Editing a minibinder against a halobacterial DUF7344 protein

The target was a DUF7344 domain-containing protein from Halobacteria, possibly just one domain of it. Its site combined helices and loops, with exposed hydrophobic side chains alongside lysine and arginines.

Target sequence: MQTNQTGRSPMPDSDGTIKWGDLLSSRRRALIAMVLLENSGGDPIDVGELATEVARLESQTQGPVDKKSRQSVYTTSTQYHLPKLDSANVINYDSTTVAPGEHLRRYYAFAVLLPGSEIESRPLSP

Starting binder, 66 residues: PSSFSEEFDEKFSEFADKFDEKLDENGGELQSIKEIRKIIKEAFYEVMGDNDEARKYFEELMEILA

Computed backbone of the complex, before any changes:
Amino acid sequence: MQTNQTGRSPMPDSDGTIKWGDLLSSRRRALIAMVLLENSGGDPIDVGELATEVARLESQTQGPVDKKSRQSVYTTSTQYHLPKLDSANVINYDSTTVAPGEHLRRYYAFAVLLPGSEIESRPLSP
Amino acid sequence: PSSFSEEFDEKFSEFADKFDEKLDENGGELQSIKEIRKIIKEAFYEVMGDNDEARKYFEELMEILA
Repeated sequence: MQTNQTGRSPMPDSDGTIKWGDLLSSRRRALIAMVLLENSGGDPIDVGELATEVARLESQTQGPVDKKSRQSVYTTSTQYHLPKLDSANVINYDSTTVAPGEHLRRYYAFAVLLPGSEIESRPLSP
Repeated sequence: PSSFSEEFDEKFSEFADKFDEKLDENGGELQSIKEIRKIIKEAFYEVMGDNDEARKYFEELMEILA
């Protein structure tokens, strides 16, 4: 069976090689996973509502979310972060709704929980 | 886009698979943050080793997560 090499354009979905450094390099993507798992309990969430909650976490506020902050989250998420998480099977994204994907829990663990896992982190403390 | 070495990505994928195995042994649910962090640590060291090499990978990971 003849197969083409991976990574060549126009192959948007190659052999599923995960670039972890790229996938894990955005705090905003980590917060998306946090909202989906912690705030909505793993239930699907509207993209606009997701953007509001992520913006709230970024501002560390319990009150109204700044409109420009929410718009920034919405724009970058719909253009870059959600498609990237979807392609890695972390979420299922259909332009209006974000739902858990097969790899959401592993991503959440690595992007959100790993920093506090005390892997050779003695004696680090805030 | 930011990406790390192919060696890092391969090792991290092994770590991710090991983590999934250990999580499945606990019913595939996130039980508690403390328990999940313990599973992360166990999977990490089983794949990376508990030595200077593991510390190197941990430092690279912390740069990503910073």

The binder's first helix lay against target Trp20, Arg106 and Phe110, while its other two helices and tail reached the stretch from target Leu113 onward. All structures and outcomes here were computed, with the effect of each change inferred rather than measured. Each design was built on the best one so far, called the reference, and compared with it. Edits always refer to binder residues.

The first design was Asp20→Met/Glu29→Val. Binder Asp20 had formed a salt bridge with target Arg106, while Glu29 had no steady contact. Given these edits, the model expected greatly diminished binding, and the start remained the reference. No reliable pose emerged. Methionine cannot replace a carboxylate opposite arginine, a plausible cost, although the valine could also have contributed.

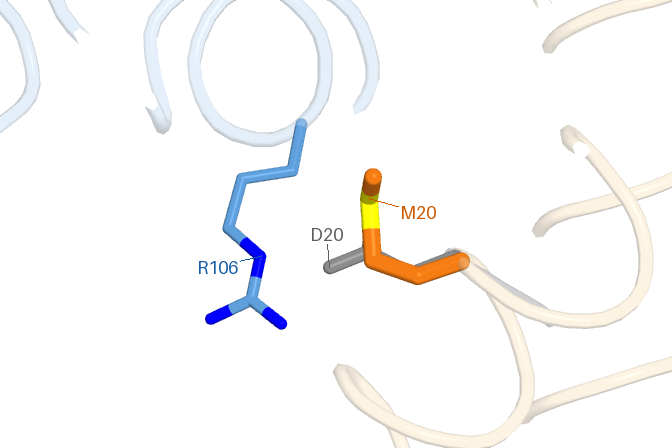
Asp20→Met near target Arg106, overlaid on the earlier pose, with the old side chain gray, the new one orange and target residues blue. Only one of the repeated predictions is pictured each time, with dashes for its possible hydrogen bonds; the description keeps to bonds found in a majority of the models.

In Ala16→Met/Leu23→Phe, the alanine had rested against target Trp20 and Phe110, its backbone hydrogen bonding to Arg106. Binder Leu23 had no regular partner. Predicted affinity went down sharply, and the pair was dropped. The model could not place this binder with confidence. Both side chains grew, so either may have disturbed the packing of the first helix.

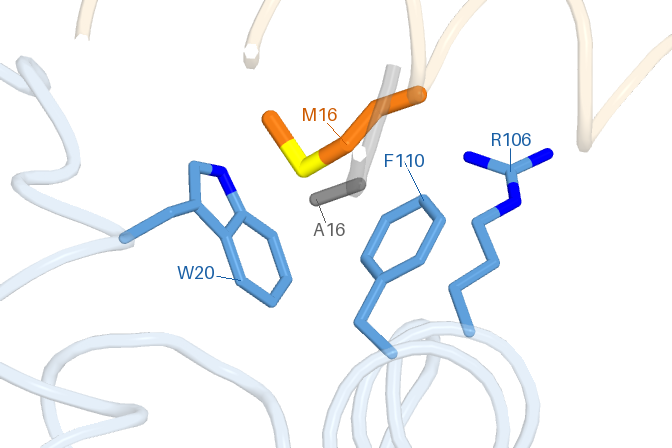
Ala16→Met with target Trp20, Arg106 and Phe110.

Next came Phe15→Ile/Leu65→Asn, where the phenylalanine had touched target Phe110 and the leucine target Pro115. With these edits, the modelled complex seemed much more tightly bound, and this became the reference. Ile15 kept the Phe110 contact, and Asn65 hydrogen bonded to the backbone of target Arg27. The pose shifted, bringing binder Phe8 onto target Trp20, Gly21 and Leu24, while binder Phe4 left Gly21, Phe12 left Leu24 and Ala16 left Phe110. An amide suits exposed backbone in a way leucine cannot, but the gain could have come from either edit or the reseated helix.

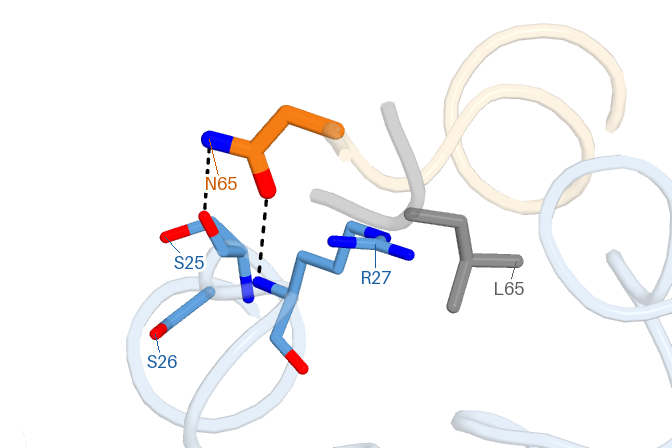
Leu65→Asn with target Ser25, Ser26 and Arg27, the old binder overlaid on the new pose.

Asp9→Asn/Phe12→Leu changed two residues on the first helix. The aspartate had lain against target Lys19 and hydrogen bonded to the backbone of Trp20 and Gly21, while the phenylalanine touched Trp20, Arg106 and Phe110. The model expected far weaker binding, so neither edit was kept. In a shifted pose, Asn9 lost the bond to Trp20, and Leu12 reached only Trp20. Binder Phe19 picked up target Arg106 and Phe110, but Phe8 lost Trp20 and Leu24, and Asn65 lost Arg27. Leucine probably could not span the surface that the ring had covered, and the lost charge may have added to the damage.

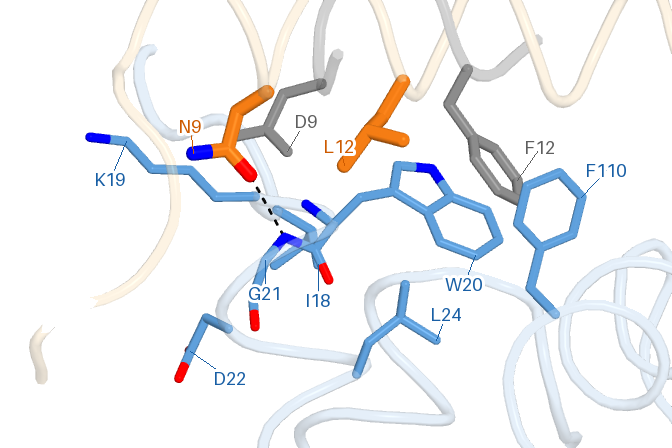
Asp9→Asn/Phe12→Leu with target Lys19, Trp20, Gly21, Leu24 and Phe110.

In Leu30→Phe/Ile36→Tyr, the loop leucine had no steady contact in the reference, and the isoleucine had leaned on target Leu113. Predicted affinity fell a long way, and the reference stood. Phe30 found no partner. Tyr36 kept Leu113 and added both packing and a backbone hydrogen bond with target Ala109, as the pose moved. Those added contacts did not explain the loss, though the bulkier residues may have displaced the binder.

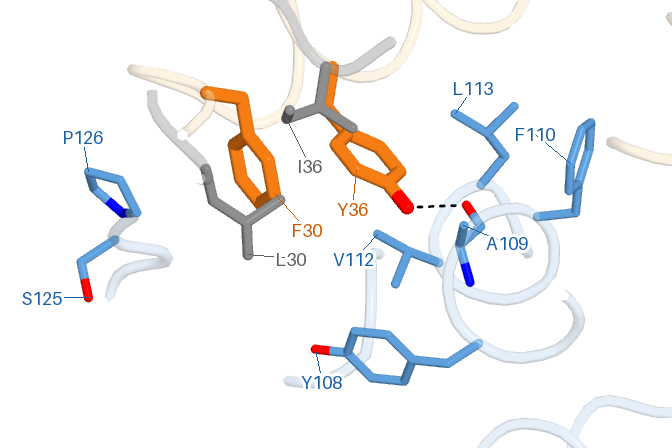
Leu30→Phe/Ile36→Tyr with target Tyr108, Ala109, Phe110, Val112 and Leu113.

Phe12→Tyr/Ala16→Arg altered the ring lying on target Trp20, Arg106 and Phe110, and the alanine beside Arg106. With this pair, the computed complex seemed much more loosely bound, and it was set aside. Its pose was uncertain. The new arginine would have brought positive charge close to the target's own, and the tyrosine hydroxyl may have lacked a partner.

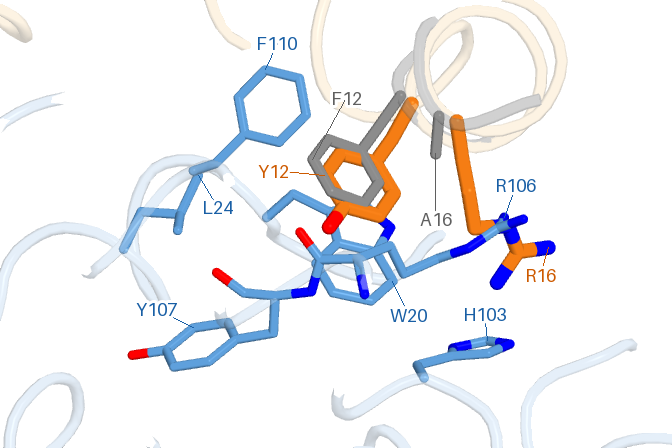
Phe12→Tyr/Ala16→Arg near target Trp20, Arg106 and Phe110, overlaid on the earlier pose.

Phe12→Glu/Asn65→Asp replaced the same ring, along with the amide bonded to the backbone of target Arg27. Given these edits, expected binding was greatly reduced, and both were discarded. No dependable arrangement was found. Even with target Arg106 nearby, glutamate was probably a poor substitute for a ring lying against two aromatic residues.

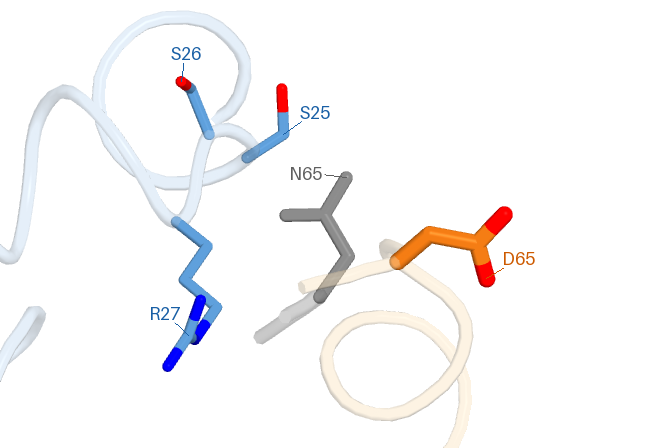
Asn65→Asp near target Ser25, Ser26 and Arg27, overlaid on the earlier pose.

Gln31→Phe/Asn65→Asp paired that tail edit with one at a loop glutamine that had no lasting target contact. Predicted affinity dropped steeply, leaving the reference unchanged. The pose shifted, and neither new residue held on to the target. Aspartate lacks asparagine's side-chain hydrogen bond donor, which might explain the lost link to target Arg27, but an effect of Phe31 could not be excluded.

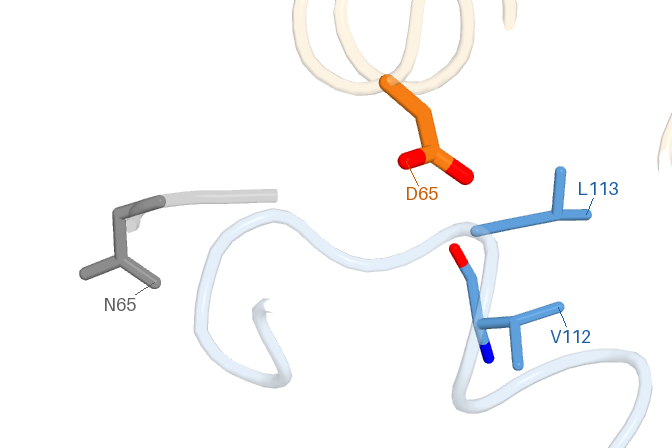
Asn65→Asp with target Val112 and Leu113, the old binder overlaid on the new pose.

In Phe8→Trp/Leu30→Lys, the phenylalanine had covered target Trp20, Gly21 and Leu24, while the leucine had no consistent contact. The modelled complex seemed far looser, and the edits were not kept. There was no trustworthy pose to inspect. Tryptophan may have been too large to sit so near the target helix, and lysine added positive charge to a binder facing a site with several arginines.

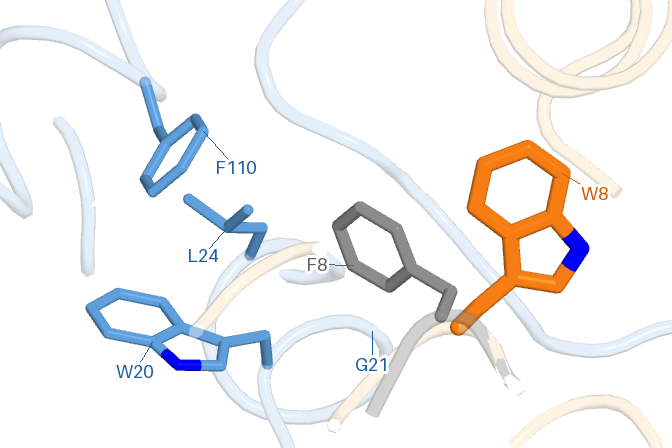
Phe8→Trp with target Trp20, Gly21, Leu24 and Phe110.

Phe12→Trp/Leu30→Val enlarged the ring on target Trp20, Arg106 and Phe110 and shortened the same loop leucine. The model expected much poorer binding, so the reference stayed. The binder's placement was unresolved. Being aromatic may not have been sufficient at binder position 12, where size and shape could matter too, although the valine was not tested alone.

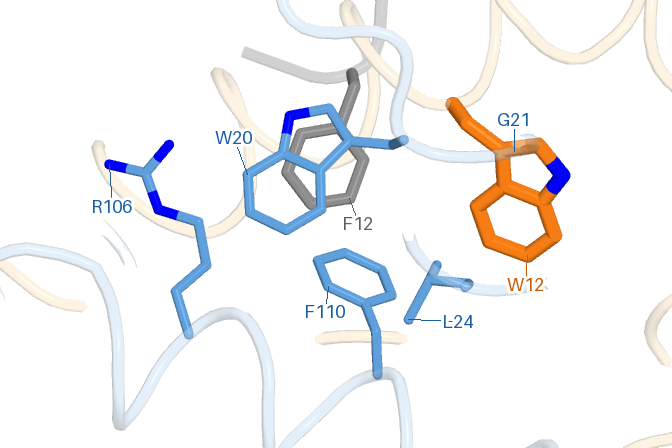
Phe12→Trp with target Trp20, Gly21, Leu24, Arg106 and Phe110.

Phe58→Trp/Leu61→Arg lay in the third helix. The phenylalanine had contacted target Leu114, and the leucine had only grazed Leu24, Leu114 and Pro115. Predicted affinity went down heavily, and the design was dropped. The binder adopted a different pose, with both new residues against target Leu113 and Arg61 hydrogen bonding to the backbone of Ala111, Val112 and Leu114. These bonds belonged to another arrangement, and apparently did not make up for losing the previous fit.

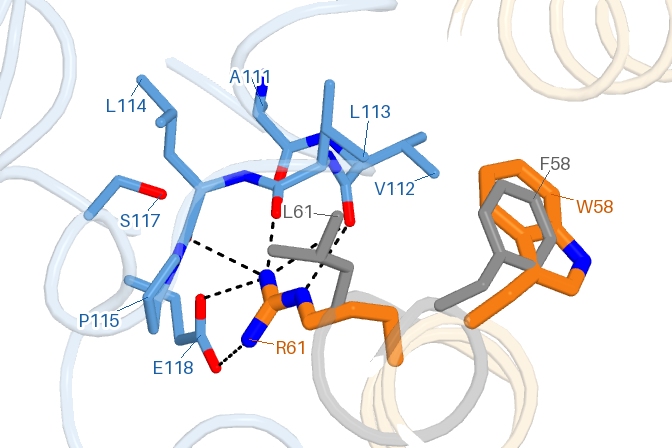
Phe58→Trp/Leu61→Arg with target Ala111, Val112, Leu113, Leu114 and Pro115, the old binder overlaid on the new pose.

In Arg37→Tyr/Asn65→His, the arginine had touched target Leu114 and hydrogen bonded to the backbone of Leu113, Leu114 and Pro115. The asparagine had bonded to the backbone of target Arg27. With these edits, the predicted complex seemed much less tightly bound, and neither was retained. The model settled on no clear pose. Arginine can donate hydrogen bonds to several backbone carbonyls at once, which tyrosine cannot, and histidine may have missed the amide's geometry.

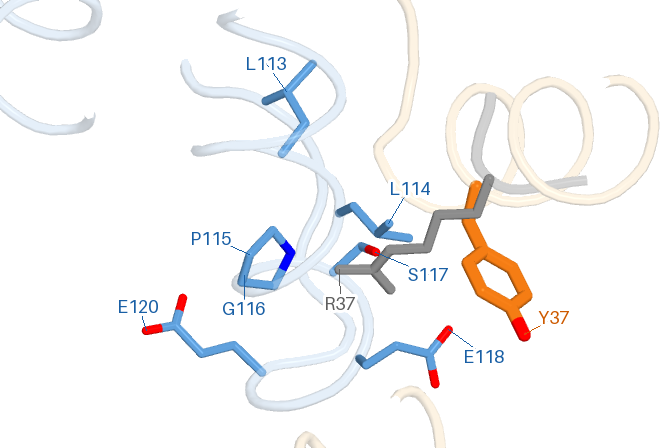
Arg37→Tyr with target Leu113, Leu114, Pro115 and Gly116.

Glu10→Asp/Leu30→Gly shortened a glutamate that only brushed target Thr17 and removed a loop side chain with no steady contact. Given these edits, the model expected improved binding, and this became the reference. Asp10 still only brushed Thr17, and Gly30 had no partner, but binder Asn65 gained packing and a backbone hydrogen bond with target Ser26. The edited residues' contacts did not explain the gain. Glycine may have let the loop relax, though its effect was not separated from the aspartate's.

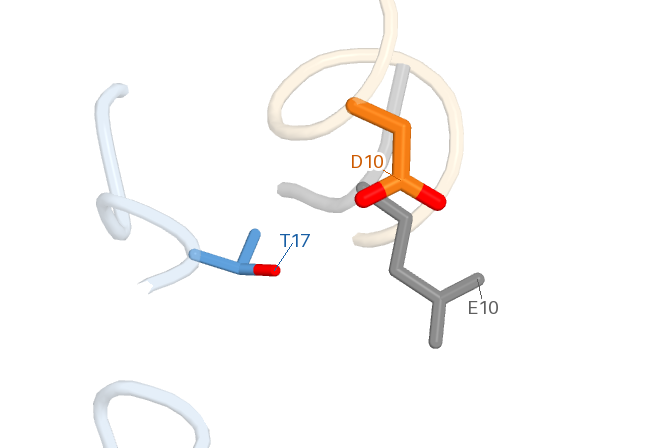
Glu10→Asp with target Thr17.

Phe12→Ile/Glu29→Ala again changed the ring on target Trp20, Arg106 and Phe110, together with a glutamate that in this reference formed a salt bridge with target Arg105. Predicted affinity fell sharply, and the pair was rejected. No convincing pose remained. Losing either the broad aromatic surface or the charge pair could have been responsible.

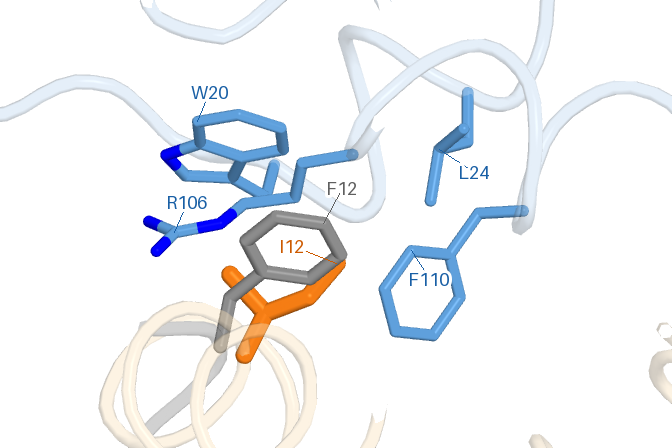
Phe12→Ile with target Trp20, Leu24, Arg106 and Phe110.

In Asp9→Asn/Ala16→Met, the aspartate had contacted target Lys19 and the backbone of Trp20 and Gly21, and the alanine had touched Arg106. The modelled complex seemed much more loosely bound, so the reference was kept. Both new residues preserved those contacts. Elsewhere, binder Phe19 lost target Ala109, and Asn65 lost Ser26 while gaining Pro115. The local contacts gave no clear explanation. A neutral amide may have been a weaker partner for the backbone NH groups, or methionine may have nudged the helix.

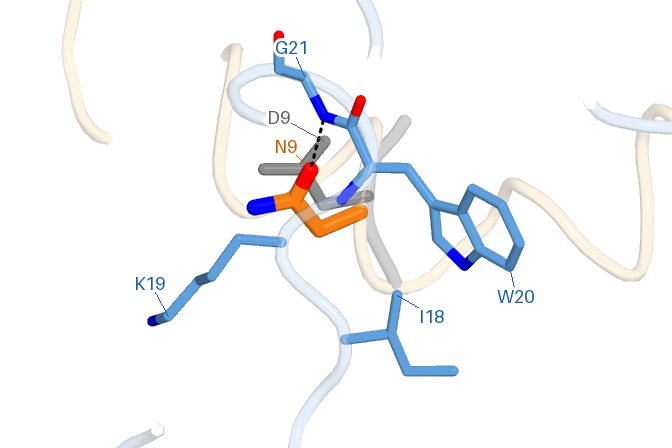
Asp9→Asn with target Ile18, Lys19, Trp20 and Gly21.

Asp9→Ser/Ala16→Pro changed the same positions, facing target Lys19 to Gly21 and Arg106 respectively. The model expected greatly weakened binding, and both edits were left behind. It offered no reliable pose. Serine has neither the charge nor the reach of aspartate, and proline probably disrupted the helix, since it has no backbone NH to donate.

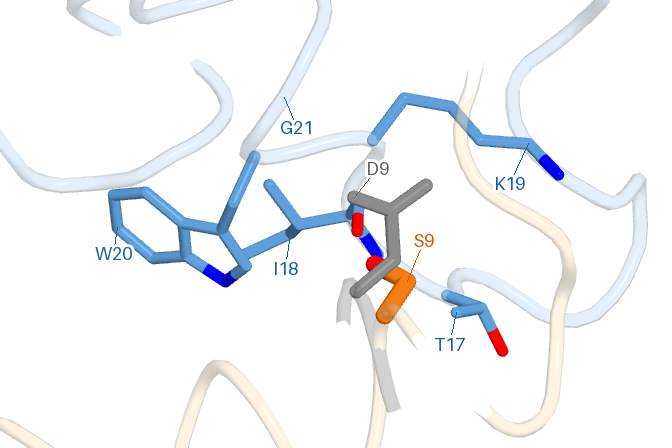
Asp9→Ser near target Lys19, Trp20 and Gly21, overlaid on the earlier pose.

Phe12→Leu/Leu61→Val replaced the ring on target Trp20, Arg106 and Phe110 and a leucine in slight contact with target Leu24, Leu114 and Pro115. Predicted affinity went far down, and the reference held. The binder could not be positioned confidently. The result fitted the earlier suggestion that leucine covered too little at position 12, though valine could also have weakened the third helix.

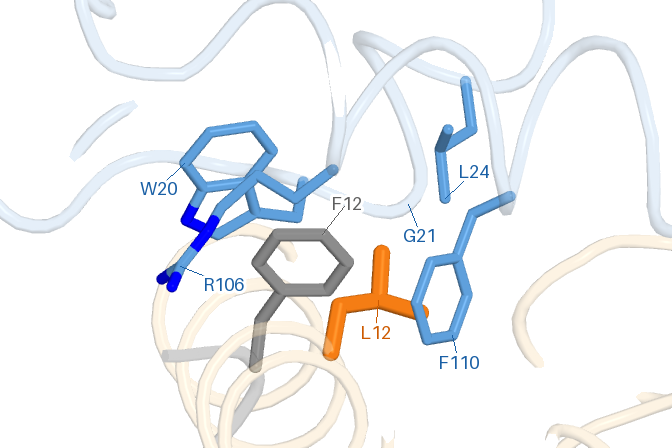
Phe12→Leu near target Trp20, Leu24, Arg106 and Phe110, overlaid on the earlier pose.

The best design overall carried Glu10→Asp/Phe15→Ile/Leu30→Gly/Leu65→Asn. Its predicted binding was far better than the start's, and its interface was modelled with confidence.

Final sequence: PSSFSEEFDDKFSEIADKFDEKLDENGGEGQSIKEIRKIIKEAFYEVMGDNDEARKYFEELMEINA

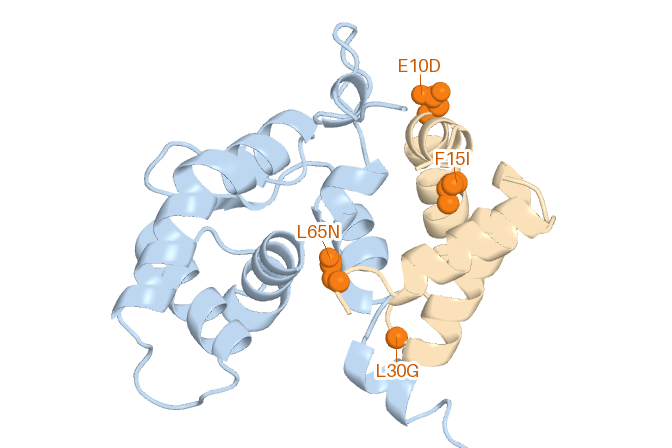
The whole final complex, with the target pale blue, the binder pale orange and side chains that differ from the start as orange spheres.

The predictions favored a close-fitting hydrophobic face: binder Phe8 on target Trp20, Gly21 and Leu24, Phe12 on target Trp20, Arg106 and Phe110, Ile15 on target Phe110, and a small alanine at binder position 16. Binder Phe19, Ile33, Ile36, Ile40, Phe58 and Met62 continued that face across target Ala109, Leu113 and Leu114, with Ile64 reaching target Leu24, Ser25 and Pro115.

Around it, they favored acids facing the target's arginines, with binder Asp17 and Asp20 at Arg106 and Glu29 at Arg105. Exposed target backbone was met by binder Asp9 at Trp20 and Gly21, Arg37 at Leu113 and Leu114, and Asn65 at Leu24, Ser26 and Arg27. Glycine at binder position 30 and aspartate at 10 were favored together, despite making little or no contact.

Since every edit came paired, the cautions apply to patterns more than to single residues. The predictions went against every design that replaced Phe12, enlarged binder position 8, 16, 36 or 58, neutralized Asp9 or a salt-bridging acid, or exchanged Arg37 or Asn65. They also gave no reason to chase extra hydrogen bonds with bulky side chains at the expense of the existing fit.